Q: The target is an archaeal DUF35 domain-containing protein, and the binder is a 91-residue minibinder.

Target: MSGLPVIKSRKLEITYNIPISKTVRFWEGLKEGKILATRCRNCGKLHFPPAADCSQCYSSDMEWVELSGEGRLVTYTHVIVRPKSFQEEQPYTVGIAELKEGVKVLAWLTDVKRKDIKIGMELKMVPKQLPDGRIAYVFKPLTTRE

Starting design: GDEDEFFFFFFSEEAEAAFAFFLQLLIFIGYDFSGVSPSEIAEAAEALEEADGYFSEEPSEDDLRRLLSEFRQAKSFQELLRIFLRFLRSQ

A model of the two together, with the target as the first chain:
């Protein structure tokens, strides 16, 4: 199973450089509640989405590591998709966050009112089951608002 | 007011996919988004909704390598977007 076709209006991840074996383990990890990345054993660079080869030194010696999922919002935008006539979708927020481990992640930002979204806010990346049975990941606020 | 929000509407799921792919490629190369405003992200979404075409299959590794090489030479987010739009037309 290679690549992910984007069939749903809310599918935000297309990863064309992830080999089938790396793709499978990532998705299996999500089903187990884990956010997995790969780290180059040669130079130590962390990759998310997981990559089969290091983008810095080109080594193929990559290991799987689990991410904390904790990070901060770097930027965002609000989106509405109208996939069908008159079937209204609620707006969603597309965010880019930097995790504590130093990787950047693109995902929906949920569980926060639009007026409360601020660049720099603390987020947690969590798995989320989609209505069609597939699994994805989203951002949620990490803790209480101040 | 403090409830003013900007929204971008995608009328096609292909455009949304292209938008997400564009941002993922920038993340892949380590692009620094700290200087990119939410409105600039929304402008990219608008441009991708108006694109003449999208890909339905995985681009070749050679095509992606060329695209990323061009991205590394870009000096602005808008230039990155223009490069990506040209890439879509070539697919």

How does the binder sit?

A: All structures and changes in binding here are computed, not measured. A phenylalanine-rich binder loop runs along target H78 to R82, making backbone hydrogen bonds. The binder's first helix lies across target strands, with L23, Q24 and I27 against target L106. Its F33, V36, P38 and I41 gather around target T75 to T77.

Q: Binder F7 rests on target H78, I80, P91 and R114, F21 on target Y16, and F33 on target T75 and I96, while V36 makes a backbone hydrogen bond to that T75. Is F7N/F21Y/F33P/V36L predicted to bind better, worse or the same?

A: Much worse, with no reliable pose. Losing two aromatic contacts may be responsible, but no mutation is tested alone. The start remains the incumbent, the best design so far.

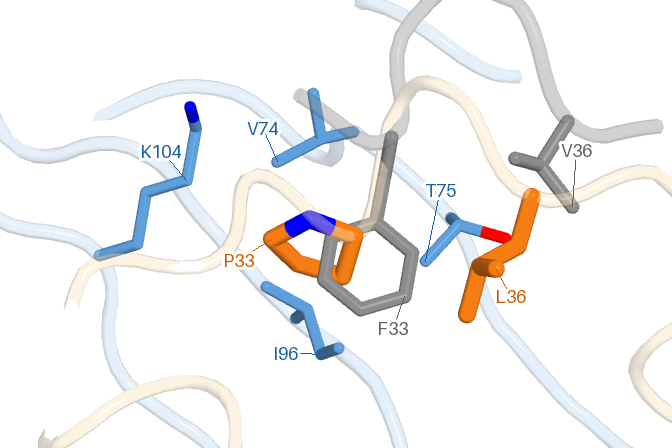
F33P/V36L near target T75 and I96, with old side chains gray, new ones orange and target residues blue. The close-ups each come from a single predicted structure, whose polar contacts are dashed; the text follows the consensus of the predictions, so the two can differ.

Q: Binder F6 grazes target T77 and H78, and F11 leans on target R82. Would F6W/F11Y/F33Y be preferred over the incumbent?

A: No, the incumbent is predicted to bind far better, and the variant's placement is uncertain. The rings survive, so their added bulk or polarity may fit poorly.

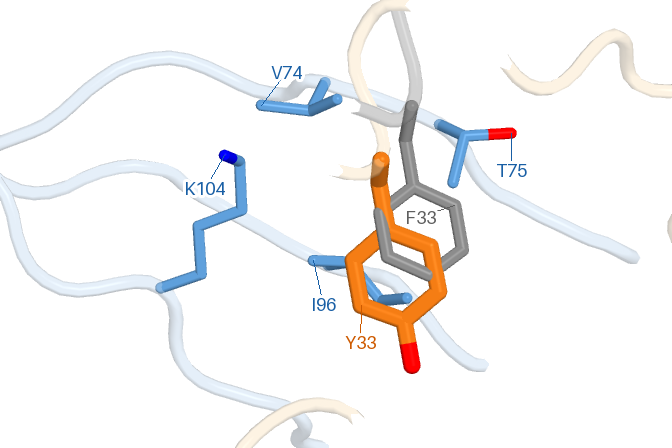
F33Y near target T75 and I96.

Q: Binder Q24 contacts target L106, and E58 brushes target N17. Is predicted binding preserved, improved or reduced following Q24V/E58M?

A: Greatly reduced, without a dependable pose. Valine is shorter and less suited to helices than glutamine, which could matter here.

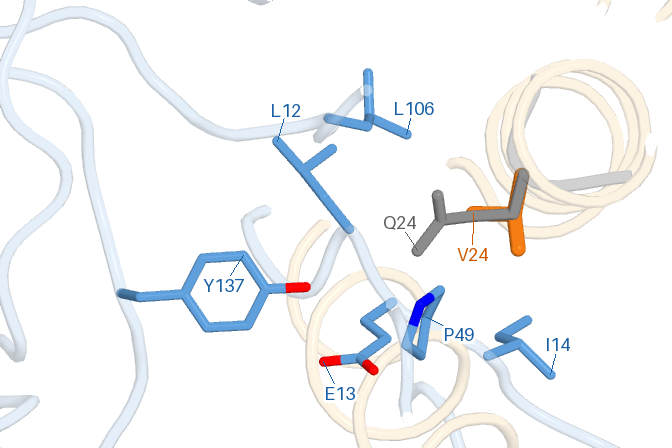
Q24V, overlaid on the earlier pose, near target L12 and L106.

Q: Binder P38 sits on target Y76, and I41 on target T75 and T77. Does F11Y/P38L/I41Y retain less predicted affinity than the incumbent?

A: Yes, far less, and no clear pose emerges. Tyrosine may be too large for position 41, though the other mutations could contribute.

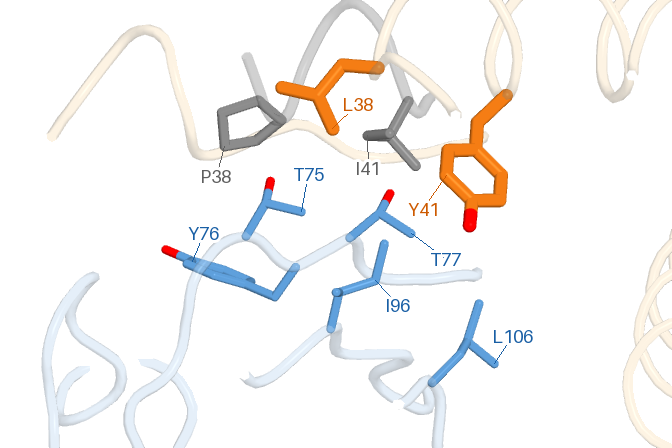
P38L/I41Y beside target T75, Y76 and T77.

Q: Binder E13 contacts target K8 and S9, hydrogen bonding to the latter's backbone. Binder S37 skims target T75, and E57 has no steady partner. Would you expect E13L/S37L/E57M to help engagement?

A: No, it should hinder it badly. The binder sits differently, L13 has no lasting contact, and L37 and M57 only graze target T75 and R10. The new greasy side chains apparently find little to cover.

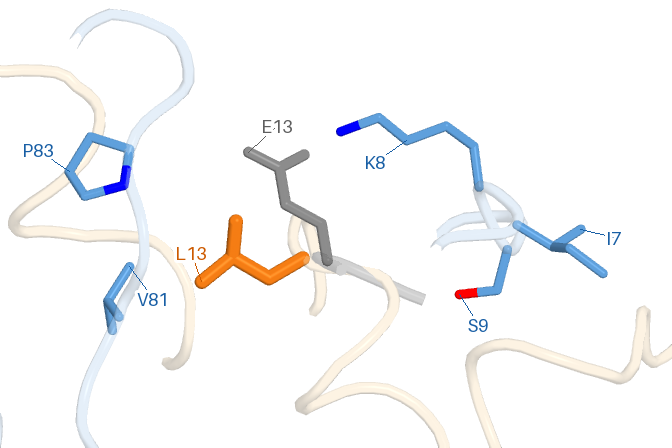
E13L near target K8 and S9.

Q: Binder E16 lies against target V81 and hydrogen bonds to target Y92 and the backbone of target R10. Would you expect F6Y/E16K/F33H to destabilise the complex?

A: Yes, it is likely much less stable, with no trustworthy pose. Lysine cannot accept hydrogen bonds as glutamate does, but the more polar residue at 33 is also a suspect.

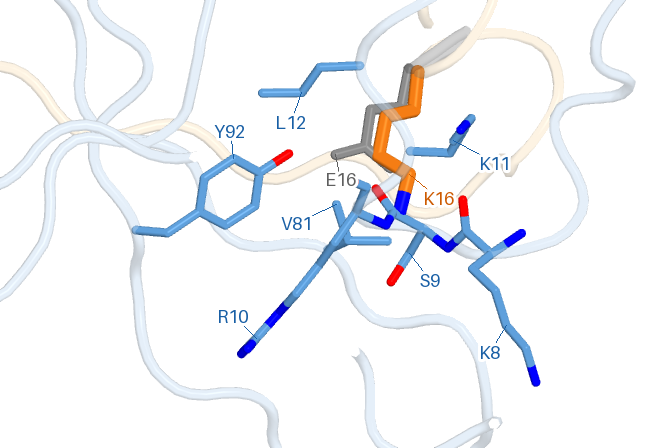
E16K, overlaid on the earlier pose, near target R10, V81 and Y92.

Q: Binder F8 pairs its backbone with target H78 and I80, and I27 nestles against target I96, K104 and L106. How does F8S/E16R/I27M/E58Q compare in predicted binding?

A: It is far worse and cannot be placed reliably. Flexible methionine may fill the site less well than isoleucine, though that is a guess among four mutations.

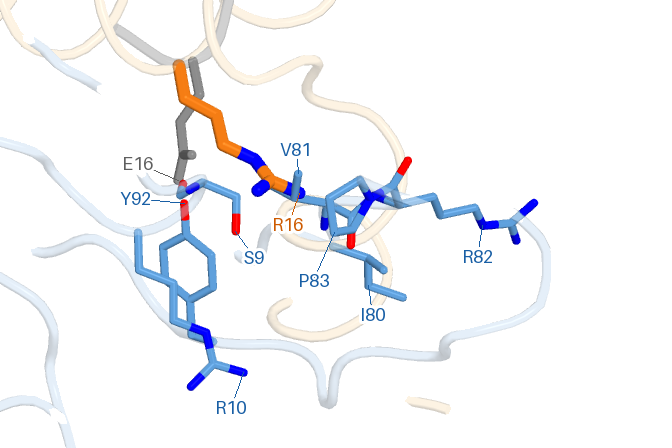
E16R, overlaid on the earlier pose, near target V81 and Y92.

Q: Binder F19 rests on target T77. Would F19Q/Q24E/I27K/I41L be preferred?

A: No, predictions strongly favor the incumbent, and the variant finds no settled pose. Placing charges against target L106 and removing a ring plausibly spoils the helix's hydrophobic face.

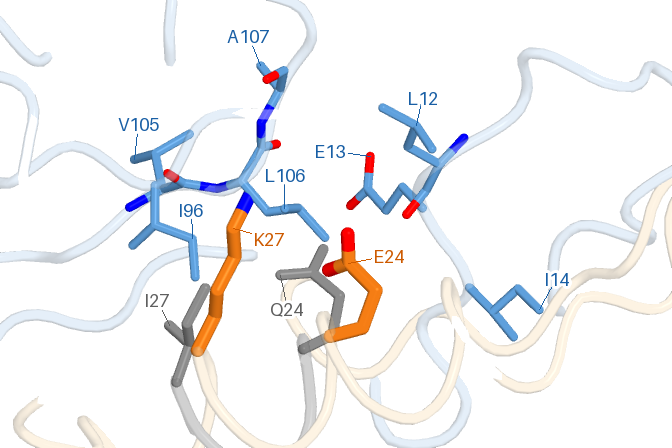
Q24E/I27K, overlaid on the earlier pose, near target I96 and L106.

Q: Binder A20 touches target L12, and I41 meets target T75 and T77. What happens to predicted binding with A20L/I41L?

A: It improves, and this variant becomes the incumbent. L20 reaches target V94, while L41 adds target Y76 to its partners. Both leucines probably fit the strand surface more closely, though their shares cannot be separated.

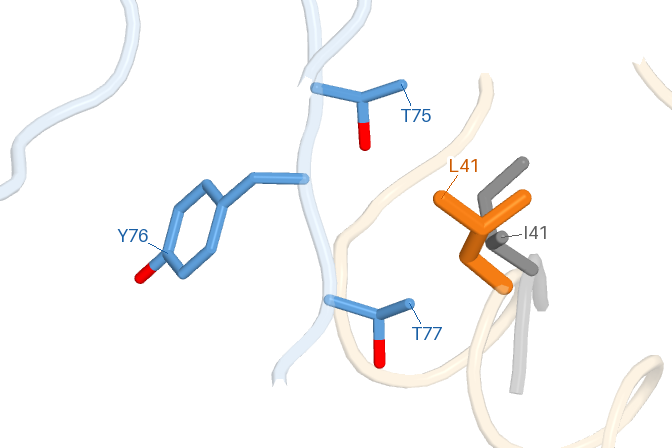
I41L against target T75, Y76 and T77.

Q: Binder F8 now just grazes target H78 and I80, E16 retains target V81 and Y92, and F28 has no steady partner. Does F8M/E16R/L20I/F28W retain less predicted affinity?

A: No, about the same, so the incumbent stays. In a shifted pose, W28 meets target P19, H47, A51 and S55, I20 meets target L106, R16 meets target P5, and M8 pairs with the target backbone. Binder F10 loses target V81 and I27 loses target I96, so gains and losses may cancel.

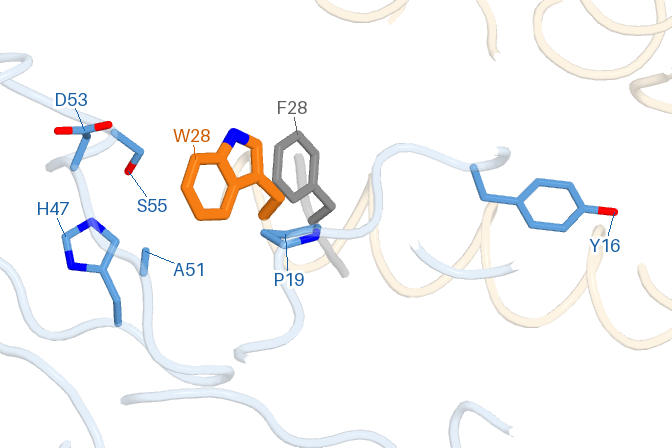
F28W near target P19, H47, A51 and S55.

Q: Binder F11 brushes target R82 and P83, Q24 contacts target L106, and F33 covers target T75 and I96. Should F11A/Q24M/F33L help engagement?

A: No, it should hinder it greatly. M24 adds target I7 and A11 still grazes target R82, but L33 keeps only target I96. Every variant replacing F33 has fared badly, suggesting its ring matters, although none changes it alone.

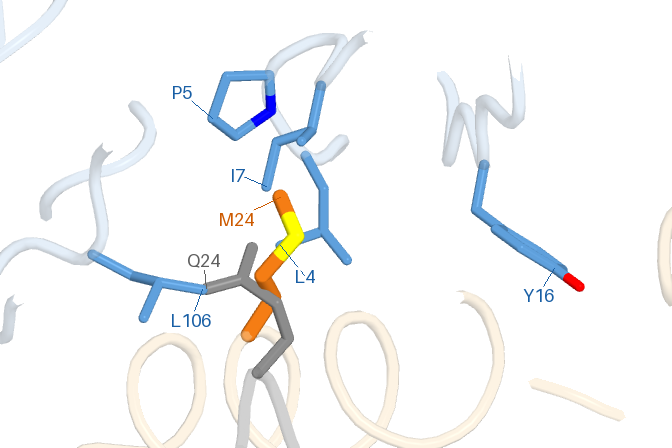
Q24M near target I7 and L106.

Q: Binder G30 has no steady contact, and P38 lies against target Y76 and I119. Would you expect G30D/P38N to destabilise the complex?

A: Yes, that is the prediction. D30 forms a salt bridge with target K45, and N38 hydrogen bonds to target T75. However, binder V36 loses its backbone bond and L41 loses target Y76, so proline may hold this corner in shape.

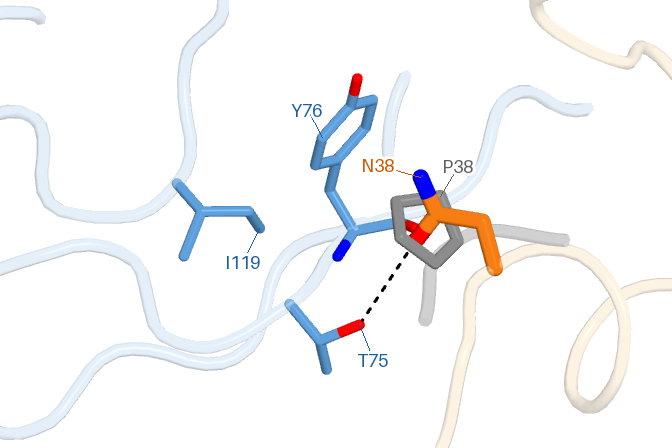
P38N near target T75, Y76 and I119.

Q: Binder F28, G30 and A45 lack steady partners, and Y31 skims target K104. Is F28E/G30D/Y31F/A45Q predicted to be better, worse or the same?

A: Better, making it the incumbent. Q45 hydrogen bonds to target T77 and the backbone of target H78, and D30 forms a salt bridge with target K104. E28 stays free and F31 remains marginal. The binder loop also slides, with F11 taking over F10's backbone bond to target I80. The new polar links may explain the gain, but none is isolated.

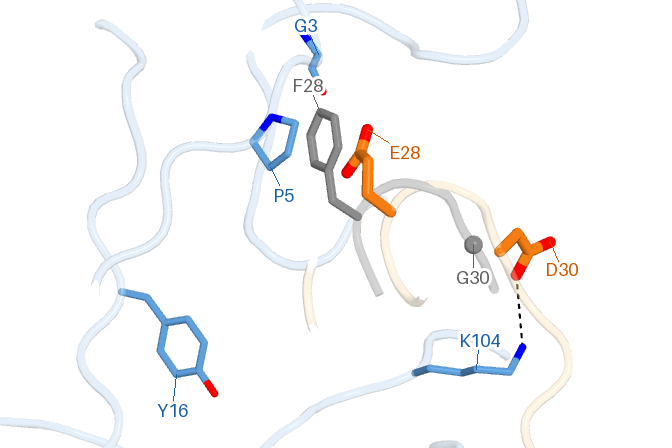
F28E/G30D near target Y16 and K104.

Q: Binder A17 grazes target S9, and E28 has no lasting partner. Would A17F/E28S be preferred?

A: No, the incumbent is predicted to bind better. F17 lands on target V81 while S28 stays free. The pose shifts, and although binder Q45 gains contacts, F11 loses its backbone bond to target I80. The new ring may displace the loop.

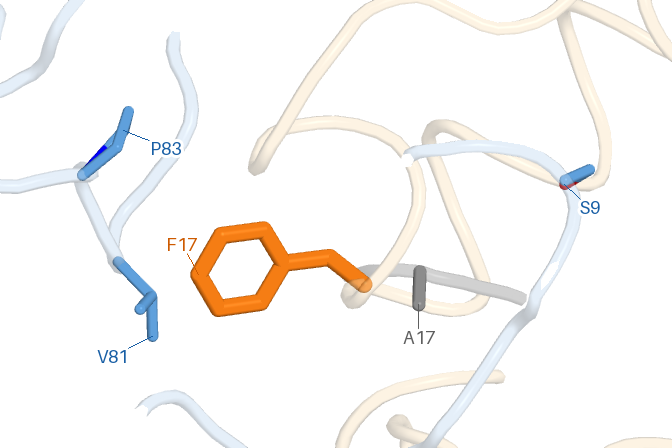
A17F near target S9, V81 and P83.

Q: Binder F10 lies on target I80 and E89. F11 covers target V79 and V81 and pairs its backbone with target I80 and R82. How does predicted binding respond to F10E/F11L/A17E?

A: It improves, and the incumbent now carries these mutations. E10 rests against target I80 and R82, L11 keeps the backbone bonds, and E17 has no steady contact. Negative charge may suit the nearby arginine, and the pairing evidently needs no ring at 11.

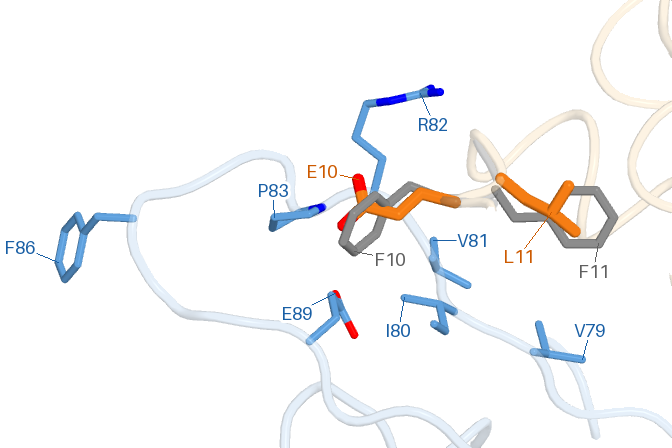
F10E/F11L along target I80, V81 and R82.

Q: Binder Q24 now only brushes target P49 and L106, while P38, L41 and Q45 hold target T75 to H78. Does Q24E/P38S/L41I/Q45A retain less predicted affinity?

A: Yes, far less. The pose shifts and E24 meets target L106, but S38 and A45 lose contact, I41 keeps only target T77, and V36's backbone bond disappears. The second helix has probably lost much of its grip.

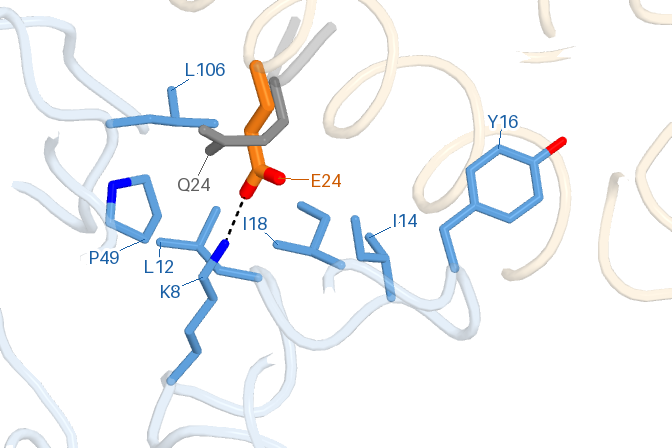
Q24E near target P49 and L106.

Q: Neither binder Y54 nor E58 steadily touches the target. Should Y54G/E58L help?

A: No, predicted engagement is about the same, and the incumbent stands. G54 stays free and L58 skims target K11 and T15. Binder F21 and L68 pick up target L12 and Y16, apparently to little effect.

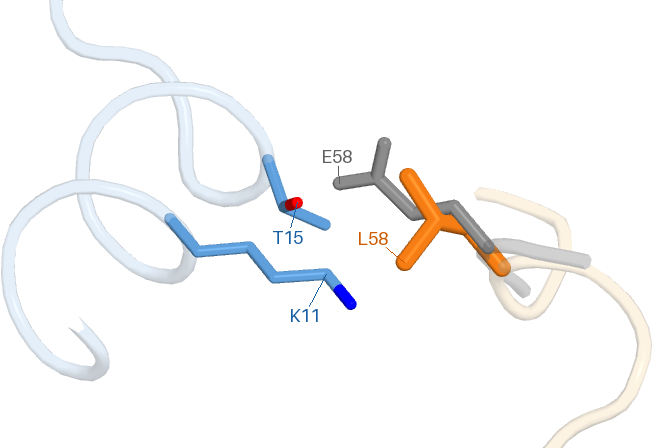
E58L near target K11 and T15.

Q: Binder L11 pairs with the target backbone, L20 contacts target V94, D30 now just grazes target K104, and L41 spans target T75 to T77. Would L11F/L20N/D30Q/L41Q destabilise the complex?

A: Yes, severely by prediction, leaving no credible pose. An earlier incumbent had F11, so the polar replacements for L20 and L41 are likelier causes.

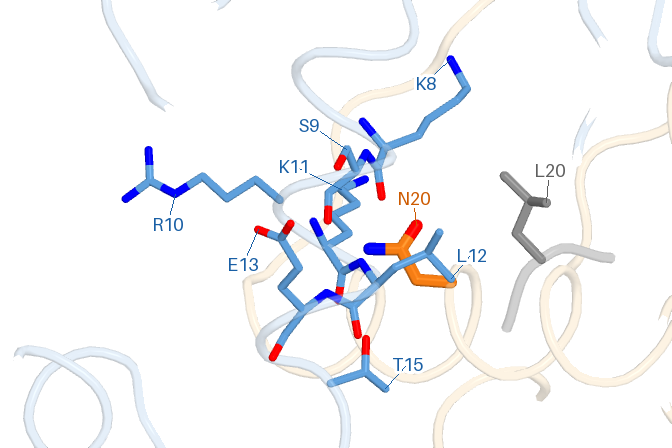
L20N, overlaid on the earlier pose, near target R10 and L12.

Q: Which design comes out best overall?

A: The one carrying F10E/F11L/A17E/A20L/F28E/G30D/Y31F/I41L/A45Q. It has a confidently modelled interface and is predicted to bind far better than the start.

Final design: GDEDEFFFFELSEEAEEAFLFFLQLLIEIDFDFSGVSPSELAEAQEALEEADGYFSEEPSEDDLRRLLSEFRQAKSFQELLRIFLRFLRSQ

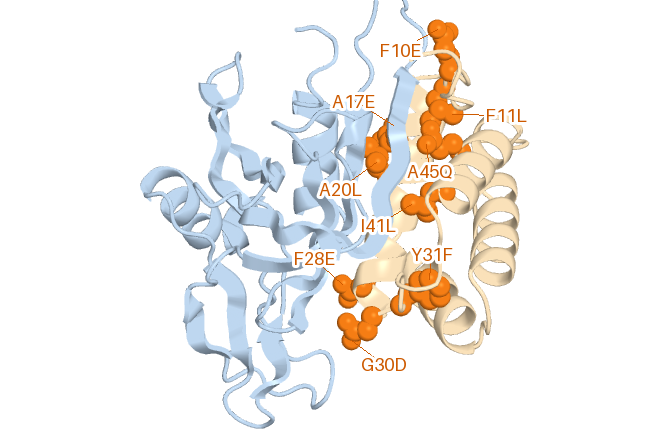
The final complex, with the target pale blue, the binder pale orange and side chains differing from the start as orange spheres.

Q: What does this target want from a binder?

A: The predictions favor hydrophobic side chains over its strands: binder F19 on target T77, L20 on target V94, L23 and I27 on target L106, and F33 on target T75 and I96. They also favor proline at binder 38 and leucine at 41, both against target Y76.

Around that core, the best model pairs binder L11's backbone with target I80 and R82. Binder V36's backbone hydrogen bonds to target T75, Q45 to target T77 and H78, and E16 to target Y92. Glutamates meet the target's basic loop, with binder E10 and E49 at target R82 and E13 at target K84.

The predictions argue against polar replacements at binder 19, 20, 27 and 41, replacing Q24, F33 or P38, and adding bulk at 17. Since mutations always come in groups, each caution is an inference. Extra contacts seem to offer little when they cost the backbone bonds or the hydrophobic core.